# Editing a minibinder against yeast HCH1

The target is the Hsp90 co-chaperone HCH1 from Saccharomyces cerevisiae: MVVLNPNNWHWVDKNTLPWSKDYLNGKLTSLSTVSSDGKSKIELTQVSSITGDSNVSQRKGKPICYFDLQLSMNVKVTNLDTNKDDEDDDGILADGKLEIPEFMHDESDIPILSQGFDAFDGLVRSEFVPKVVETLLKYQDDLIKEHSKDIQV

The starting design is a helical minibinder of 77 residues: SPYLFFLRAFRVLREEVARIGDPRVRRTLEFTERLASEDPEDTAPYAYMFARNVRFRLSRRDRERLVRIIDELVASQ

This is the structural model for those sequences.
């Protein structure tokens, strides 16, 4: 039985994991870019897993966030030149995964593992991963902003 | 004094976290200690918050031991 402090009625605590799953899914699945050579499109197609914990609590009107999350994402690289090489499928060049074993509050270093991109791994890491990181780095401030509205009683 | 209790409590917690050996648990304790240092009269709430936040990193046995340690610290306050 987890009770933060049964005798401290000034302590407000909010489980933000459901909100965080919706937030991260929406922000991450909107990410796409065109490669710098113009030949490829890189898209984050699915957030296949978000696990861990996220909460916002309050002490004396000051919000305190905590999160420790793991993410798994599917990323697709497609050919923008549909007539090249006479391909007759949907132009998928690679369909791989990005894994984030550790995404914690107050950390700017977000390790990202890439798998399944083969020849396109360098492209994904140089031209797409920075956009994923940029998106993730906005989460903490948005989490606090969204959940401090209800704390100021 | 609340500050003396804060110092004693976080010394005990640092020893247990060192035994556990998980860097993420250690970083969470450091975060929690910083918060408690600004509000040492609330050391007990912060210690329980710490235990809740790291629960997914701990075995059931370690989580129960950690809560027991905090209960004993609070009782000795």
């Amino acid at each position: 039985m987890v009770v933060l402090n049964p005798n401290n009625w000034h302590w407000v605590d909010k489980n933000t994991l459901p909100w965080s799953k919706d937030y991260l899914n929406g922000k991450l699945t909107s990410l796409s870019t065109v490669s710098s050579d113009g030949k490829s499109k890189i898209e984050l197609t699915q957030v296949s897993s978000i696990t861990g914990d996220s909460n916002v609590s309050q002490r004396k009107g000051k919000p305190i966030c905590y999160f420790d999350l793991q993410l798994s994402m599917n990323v697709k690289v497609t050919n923008l030149d549909t007539n090249k090489d006479d391909e007759d499928d949907d132009g998928i060049l690679a369909d791989g995964k990005l894994e984030i074993p550790e995404f914690m509050h107050d950390e700017s270093d977000i390790p990202i593992l890439s798998q399944g991109f083969d020849a396109f791994d360098g492209l994904v890491r140089s031209e797409f991963v920075p956009k994923v990181v940029e998106t993730l780095l906005k989460y903490q401030d948005d989490l606090i902003k969204e959940h401090s509205k209800d704390i100021q009683v | 004094s609340p500050y003396l209790f804060f110092l004693r409590a976080f010394r005990v917690l640092r020893e247990e976290v060192a035994r556990i050996g998980d860097p993420r648990v250690r970083r969470t304790l450091e975060f929690t200690e910083r918060l408690a240092s600004e509000d040492p009269e609330d050391t007990a709430p912060y210690a329980y918050m710490f235990a809740r936040n790291v629960r997914f990193r701990l075995s059931r046995r370690d989580r129960e031991r950690l809560v027991r340690i905090i209960d004993e610290l609070v009782a000795s306050q």

The site spans strands and neighbouring loops. Binder helix 3 lies across the target's aromatic W11 and Y66, polar N55, and acidic D13, D53 and D68. Helix 2 reaches target I64, E102, M104 and H105, while the acidic loop between these helices faces target R59 and K60.

All structures and outcomes here are computed, so experiments might show something different. Each variant is made from, and compared with, the best design so far, called the incumbent.

## R55H

Should R55H be considered a downgrade from the starting design? Yes, it is a predicted downgrade. R55, on binder helix 3, forms a salt bridge with target D53, which histidine only grazes. The shorter, mostly neutral side chain probably lacks the reach and charge for this pairing.

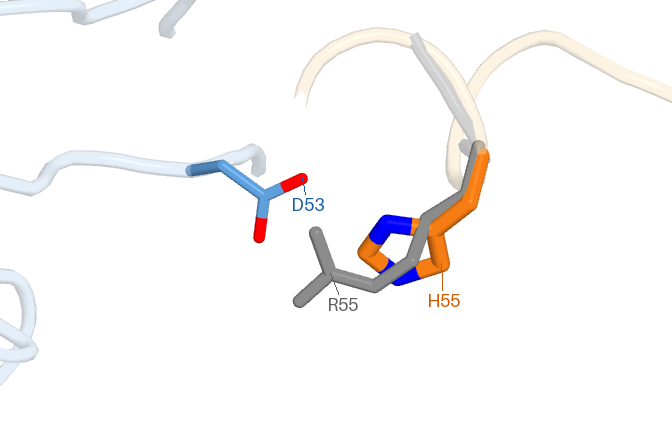
R55H beside target D53, with the old side chain gray, the new one orange and target residues blue. Each close-up shows one of several predicted models, with close polar atoms joined by dashes; the discussion ignores those that don't recur across predictions.

## R24M/M49F

How does R24M/M49F alter recognition of the target? Predicted recognition worsens. On helix 2, methionine rests against target E102 and M104 as arginine does, but offers the glutamate no positive charge. On helix 3, phenylalanine keeps the contact with target W11 and adds N5. Either the lost charge or the rigid ring could be responsible.

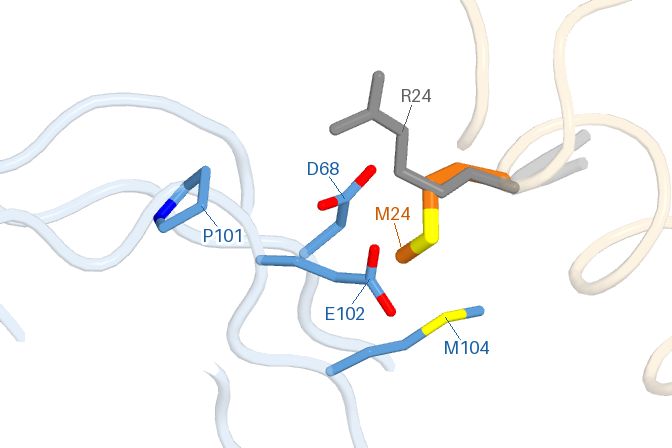
R24M with target D68, P101, E102 and M104.

## F31Y/R52I

What is the effect of F31Y/R52I on predicted binding? Negative. On helix 2, tyrosine stays against target I64 and H105 and adds a hydrogen bond to the C65 backbone. On helix 3, isoleucine trades a salt bridge with target D13 for contact with W9 and W11, and the binder shifts. The lost bridge may outweigh the additions.

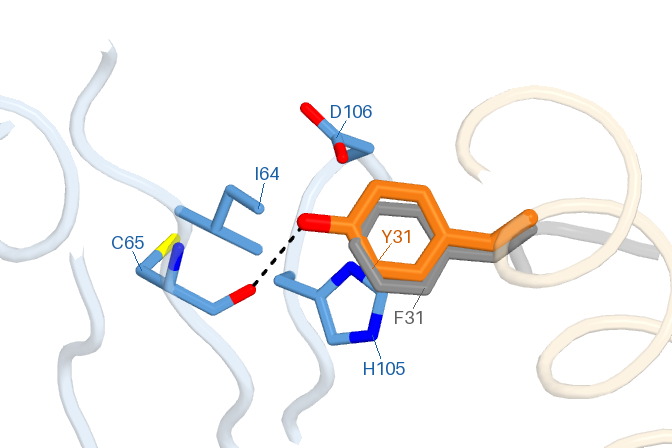
F31Y with target I64, C65, H105 and D106.

## D42Y/P45N

Could D42Y/P45N boost affinity? No, it is expected to reduce it. In the binder's loop, tyrosine hydrogen-bonds to target R59 and lies against R59 and K60, but gives up the aspartate's salt bridge to R59. On helix 3, asparagine meets target W11 as proline does. Poorer charge pairing, or a polar group against that ring, could explain the drop.

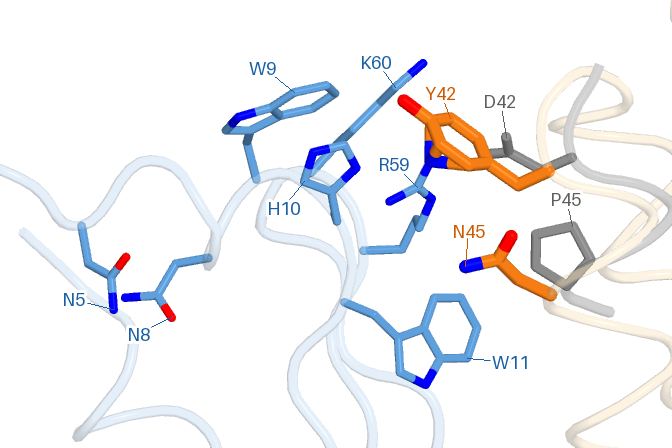
D42Y/P45N with target residues including W11, R59 and K60.

## P45W/N53L

What happens to binding if we go with P45W/N53L? It gets much weaker in the model. Tryptophan extends beyond target W11 to W9, R59 and I64, and the binder moves. Leucine, also on helix 3, still touches target Y66 but loses asparagine's hydrogen bonds to target N55 and Y66. Crowding and lost polar pairing are both plausible causes.

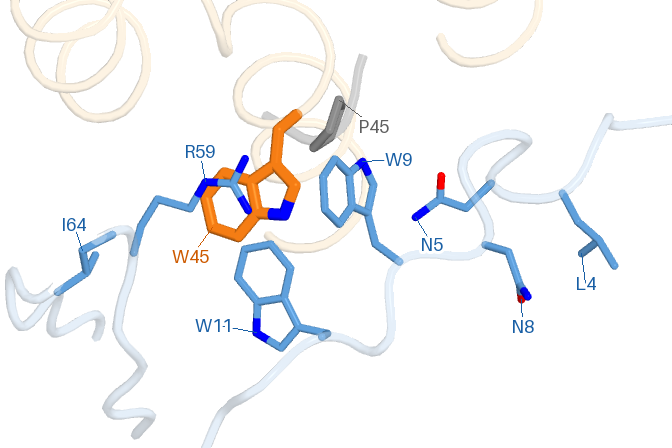
P45W with target residues including W9, W11, R59 and I64.

## N53H

Is N53H a step down from the incumbent? Yes, a large predicted step down. Histidine remains against target Y66, but the hydrogen bonds to target N55 and Y66 disappear, and helix 2 loses some packing. Histidine is polar too, so the size and geometry of asparagine's amide seem to matter.

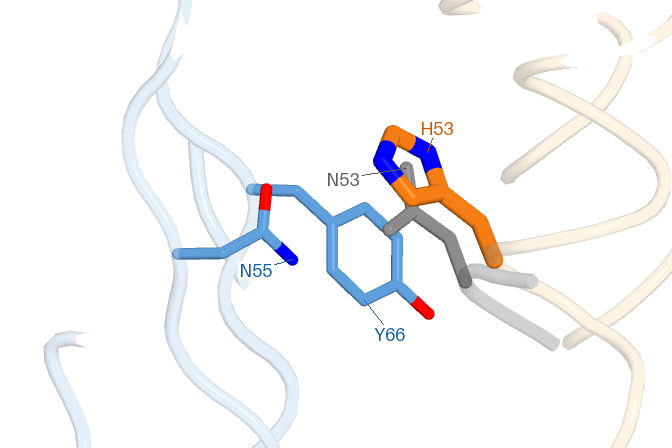
N53H with target N55 and Y66.

## Y3E/R24V

How does Y3E/R24V change recognition? Predicted recognition improves, and this variant becomes the incumbent. Binder position 3, on helix 1, has no lasting target contact before or after. Valine at 24 touches target E102 and M104, just as arginine does. These contacts do not explain the gain.

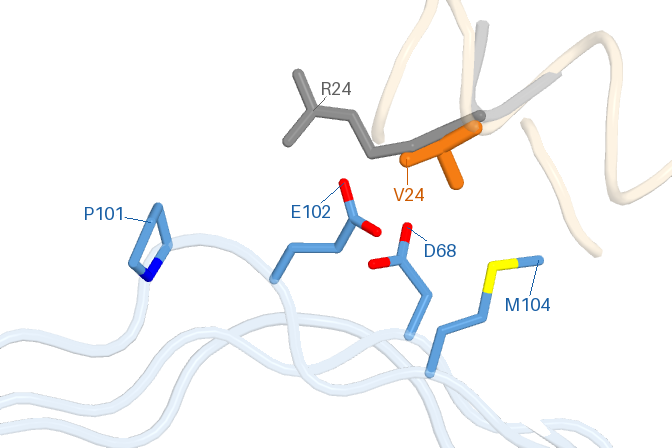
R24V with target D68, P101, E102 and M104.

## P45A/F56S

What is the computed effect of P45A/F56S on binding? Positive, so both edits join the incumbent. Alanine keeps contact with target W11, whereas proline in this background also touches W9. On helix 3, F56 merely leans on target D53, while serine hydrogen-bonds to it, including a backbone bond, and touches target G52. A small hydroxyl plausibly suits this acidic spot better than a hydrophobic ring.

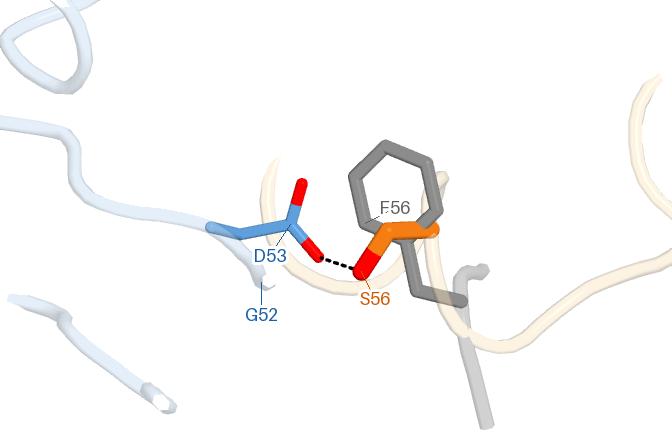
F56S with target G52 and D53.

## D39Y/M49L

Could D39Y/M49L strengthen binding? No, it is predicted to weaken it greatly. The incumbent's loop residue D39 forms a salt bridge with target R59, whereas tyrosine hydrogen-bonds to target K62. Leucine at 49 keeps target W11 but exchanges I64 for L4. Both the missing charge and the branched replacement for flexible methionine may contribute.

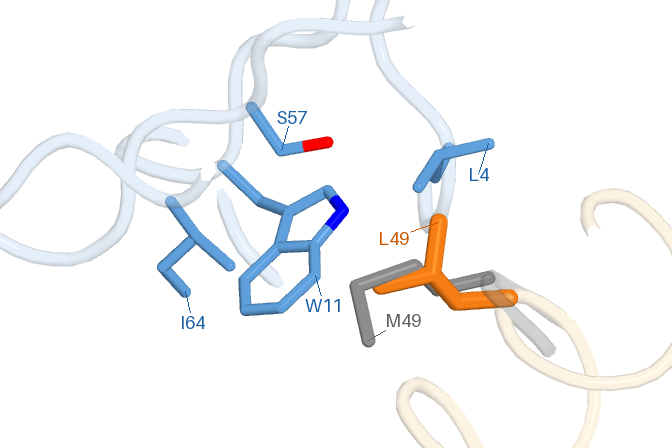
M49L with target L4, W11, S57 and I64.

## R52K

What happens to binding with R52K? It is modelled as weaker. Arginine lies against target D13 and forms a salt bridge, while lysine settles against target N55 instead. The charge is unchanged, which suggests that arginine's reach and broad guanidinium group secure the pairing.

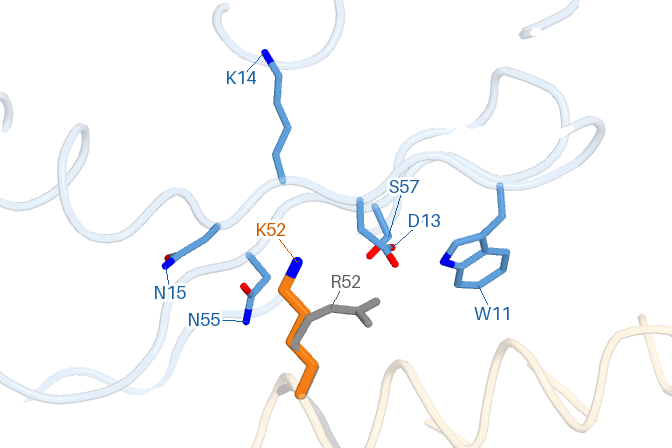
R52K with target residues including D13 and N55.

## D39Y/N53A

Should D39Y/N53A count as a downgrade? Yes, the prediction is a downgrade. Tyrosine touches target R59 without the salt bridge, and alanine touches target Y66 without the hydrogen bond to N55. Each edit keeps a neighbour but removes a polar interaction, so either could account for the result.

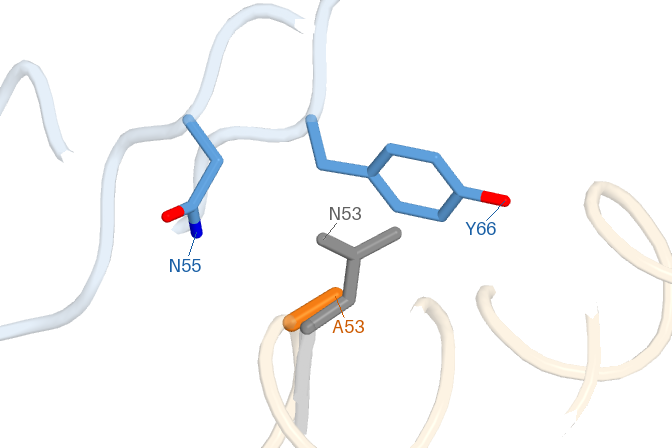
N53A with target N55 and Y66.

## F31E

How does F31E affect recognition? Computed recognition improves, and the edit is carried forward. Phenylalanine sits against target I64 and H105, while glutamate only brushes H105. Elsewhere, binder D42 gains a hydrogen bond to target H10, and binder V24 loses its packing against target M104. The ring appears dispensable, though the local contacts leave the gain unexplained.

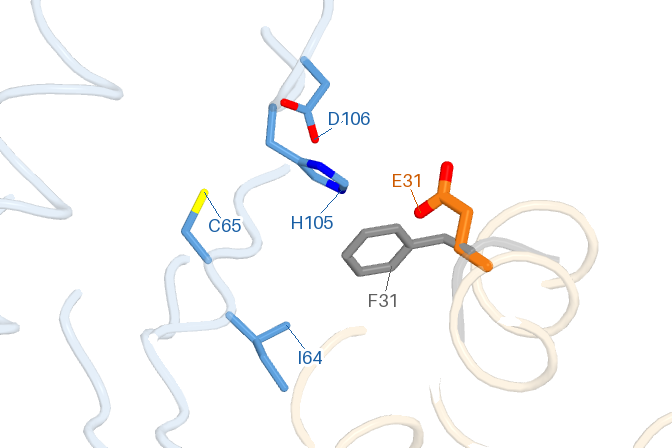
F31E with target I64, C65, H105 and D106.

## A45W/R55K

Briefly, what is the predicted effect of A45W/R55K on binding? Strongly negative. Tryptophan leaves alanine's place on target W11 for L4, V12, S57 and R59, and binder D39 and E41 lose their salt bridges to R59. Lysine scarcely reaches target D53, giving up arginine's bridge there and its hydrogen bond to target N15. Either disruption could be costly.

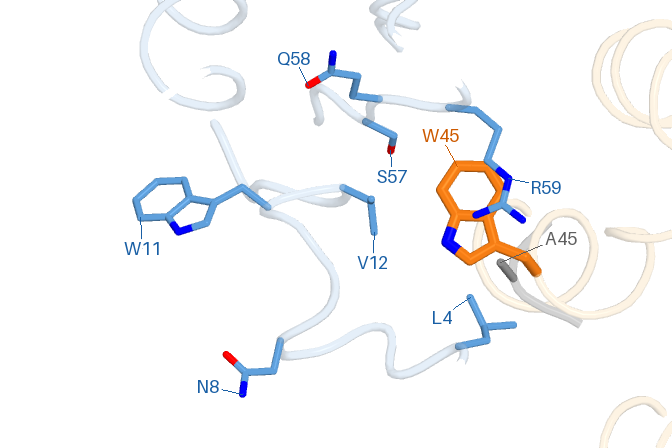
A45W with target residues including L4, W11, V12, S57 and R59.

## R55A

Could R55A raise affinity? No, predicted affinity falls sharply. Alanine loses the links to target D53 and N15 and finds no stable partner. The binder shifts, and its D39 and E41 part from target R59. The arginine therefore seems to help position the whole binder.

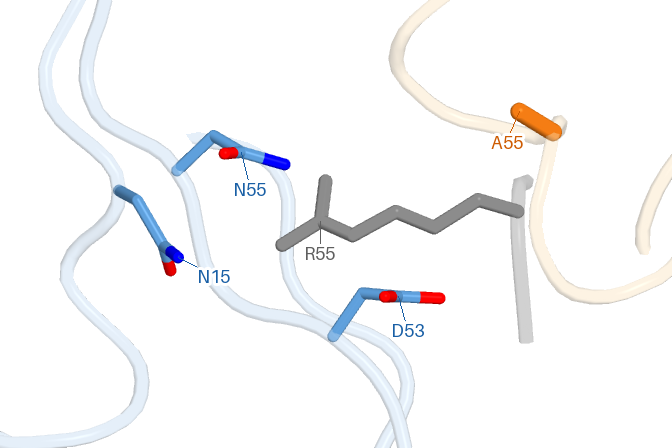
R55A with target N15, D53 and N55.

## R27N

What happens if we go with R27N? Predicted binding gets much weaker. R27, on binder helix 2, forms a salt bridge with target E102. With the shorter, neutral asparagine, the binder cannot be placed reliably, so its new contacts are unknown. That bridge may be an important anchor.

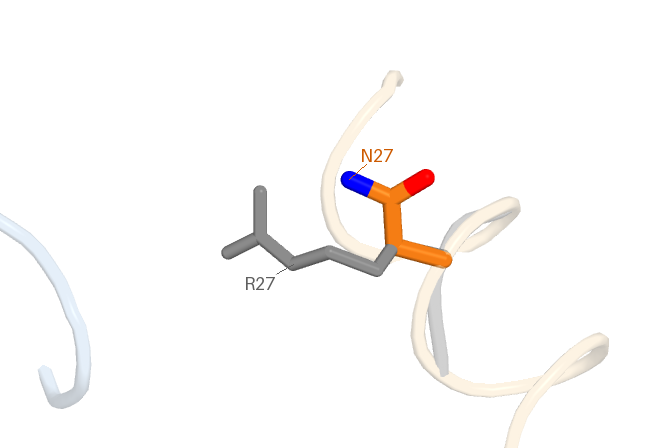
R27N, with the old binder laid onto the new pose and no target residue close enough to draw.

## A45I/M49F

Is A45I/M49F a downgrade from the incumbent? Yes, a severe one by prediction. Binder A45 and M49 both rest on target W11, and methionine also reaches target S57 and I64. The variant has no trustworthy docked arrangement, so crowding around W11 by two bulkier side chains is only a possibility.

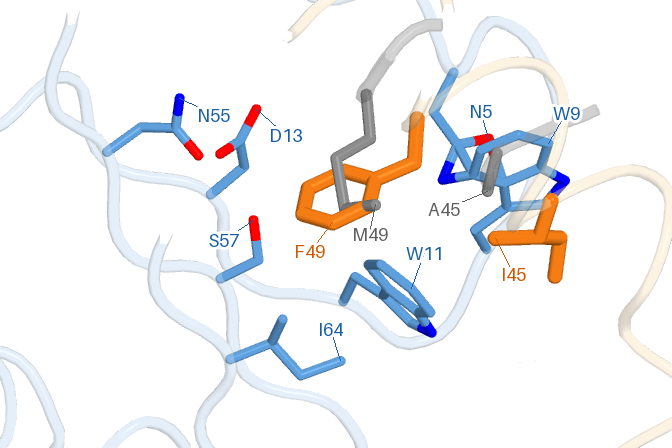
A45I/M49F with target residues including W11, S57 and I64.

## A45P

How does A45P alter recognition? Predicted recognition is essentially unchanged, and the incumbent keeps alanine. Both residues lie against target W11, although with proline binder D42 loses its hydrogen bond to target H10. This reversal suggests that F56S supplies most of the earlier P45A/F56S gain.

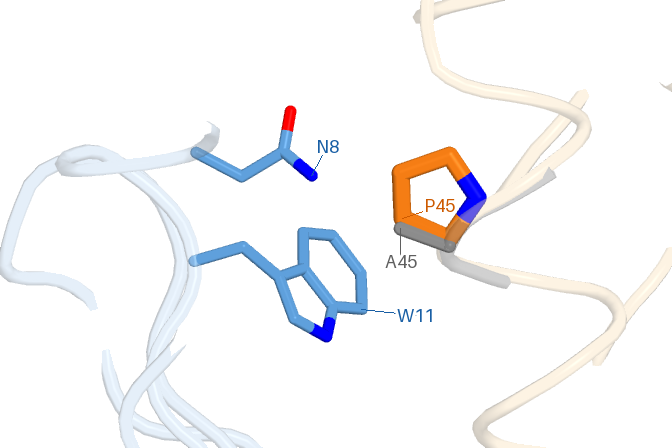
A45P with target N8 and W11.

## V24R

What is the modelled effect of V24R on binding? Neutral, so valine stays. Valine now only skims target Y66, D68, E102 and M104. Arginine presses against target E102 and M104 and forms salt bridges with E102 and E107. The cost of desolvating and ordering a long side chain may offset these additions. The result also hints that Y3E contributes to the earlier Y3E/R24V gain, though the background differs.

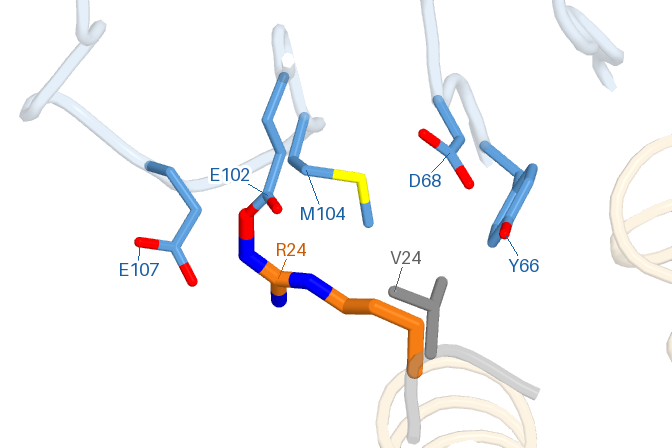
V24R with target Y66, D68, E102, M104 and E107.

## What HCH1 wants from a binder

The best design, Y3E/R24V/F31E/P45A/F56S, has a confidently modelled interface and is predicted to bind far better than the start: SPELFFLRAFRVLREEVARIGDPVVRRTLEETERLASEDPEDTAAYAYMFARNVRSRLSRRDRERLVRIIDELVASQ

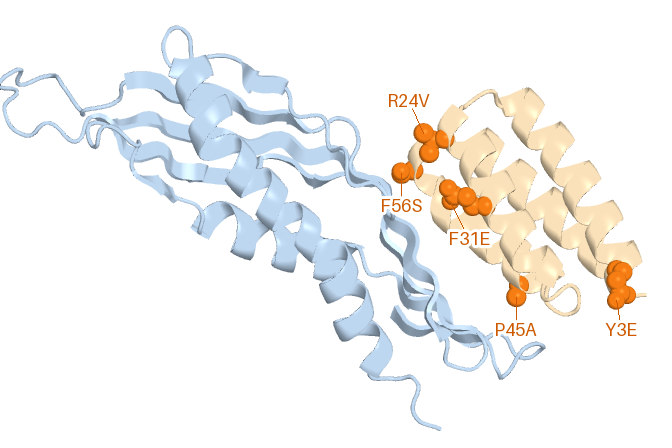
The final complex, with the target pale blue, the binder pale orange and side chains that differ from the start as orange spheres.

The predictions favor arginines facing the target's acids: binder R27 at E102, R52 at D13, and R55 at D53 and nearby N15. They also favor asparagine at binder 53 for target N55 and, less directly, serine at binder 56 for target D53.

Around target W11, they favor compact alanine or proline at binder 45 and flexible methionine at 49. Opposite target R59, they favor the acidic binder loop of D39, E41 and D42. The evidence against alternatives in both regions comes only from paired edits. Binder T28, Y46 and R57 also contact the target but are untested. Binder position 24 accepts valine or arginine, and 31 does better with glutamate than phenylalanine.

The predictions discourage replacing binder R27, R52, R55 or N53, adding bulk at 45 or 49, and removing charge from the loop. Extra contacts alone do not promise better predicted binding.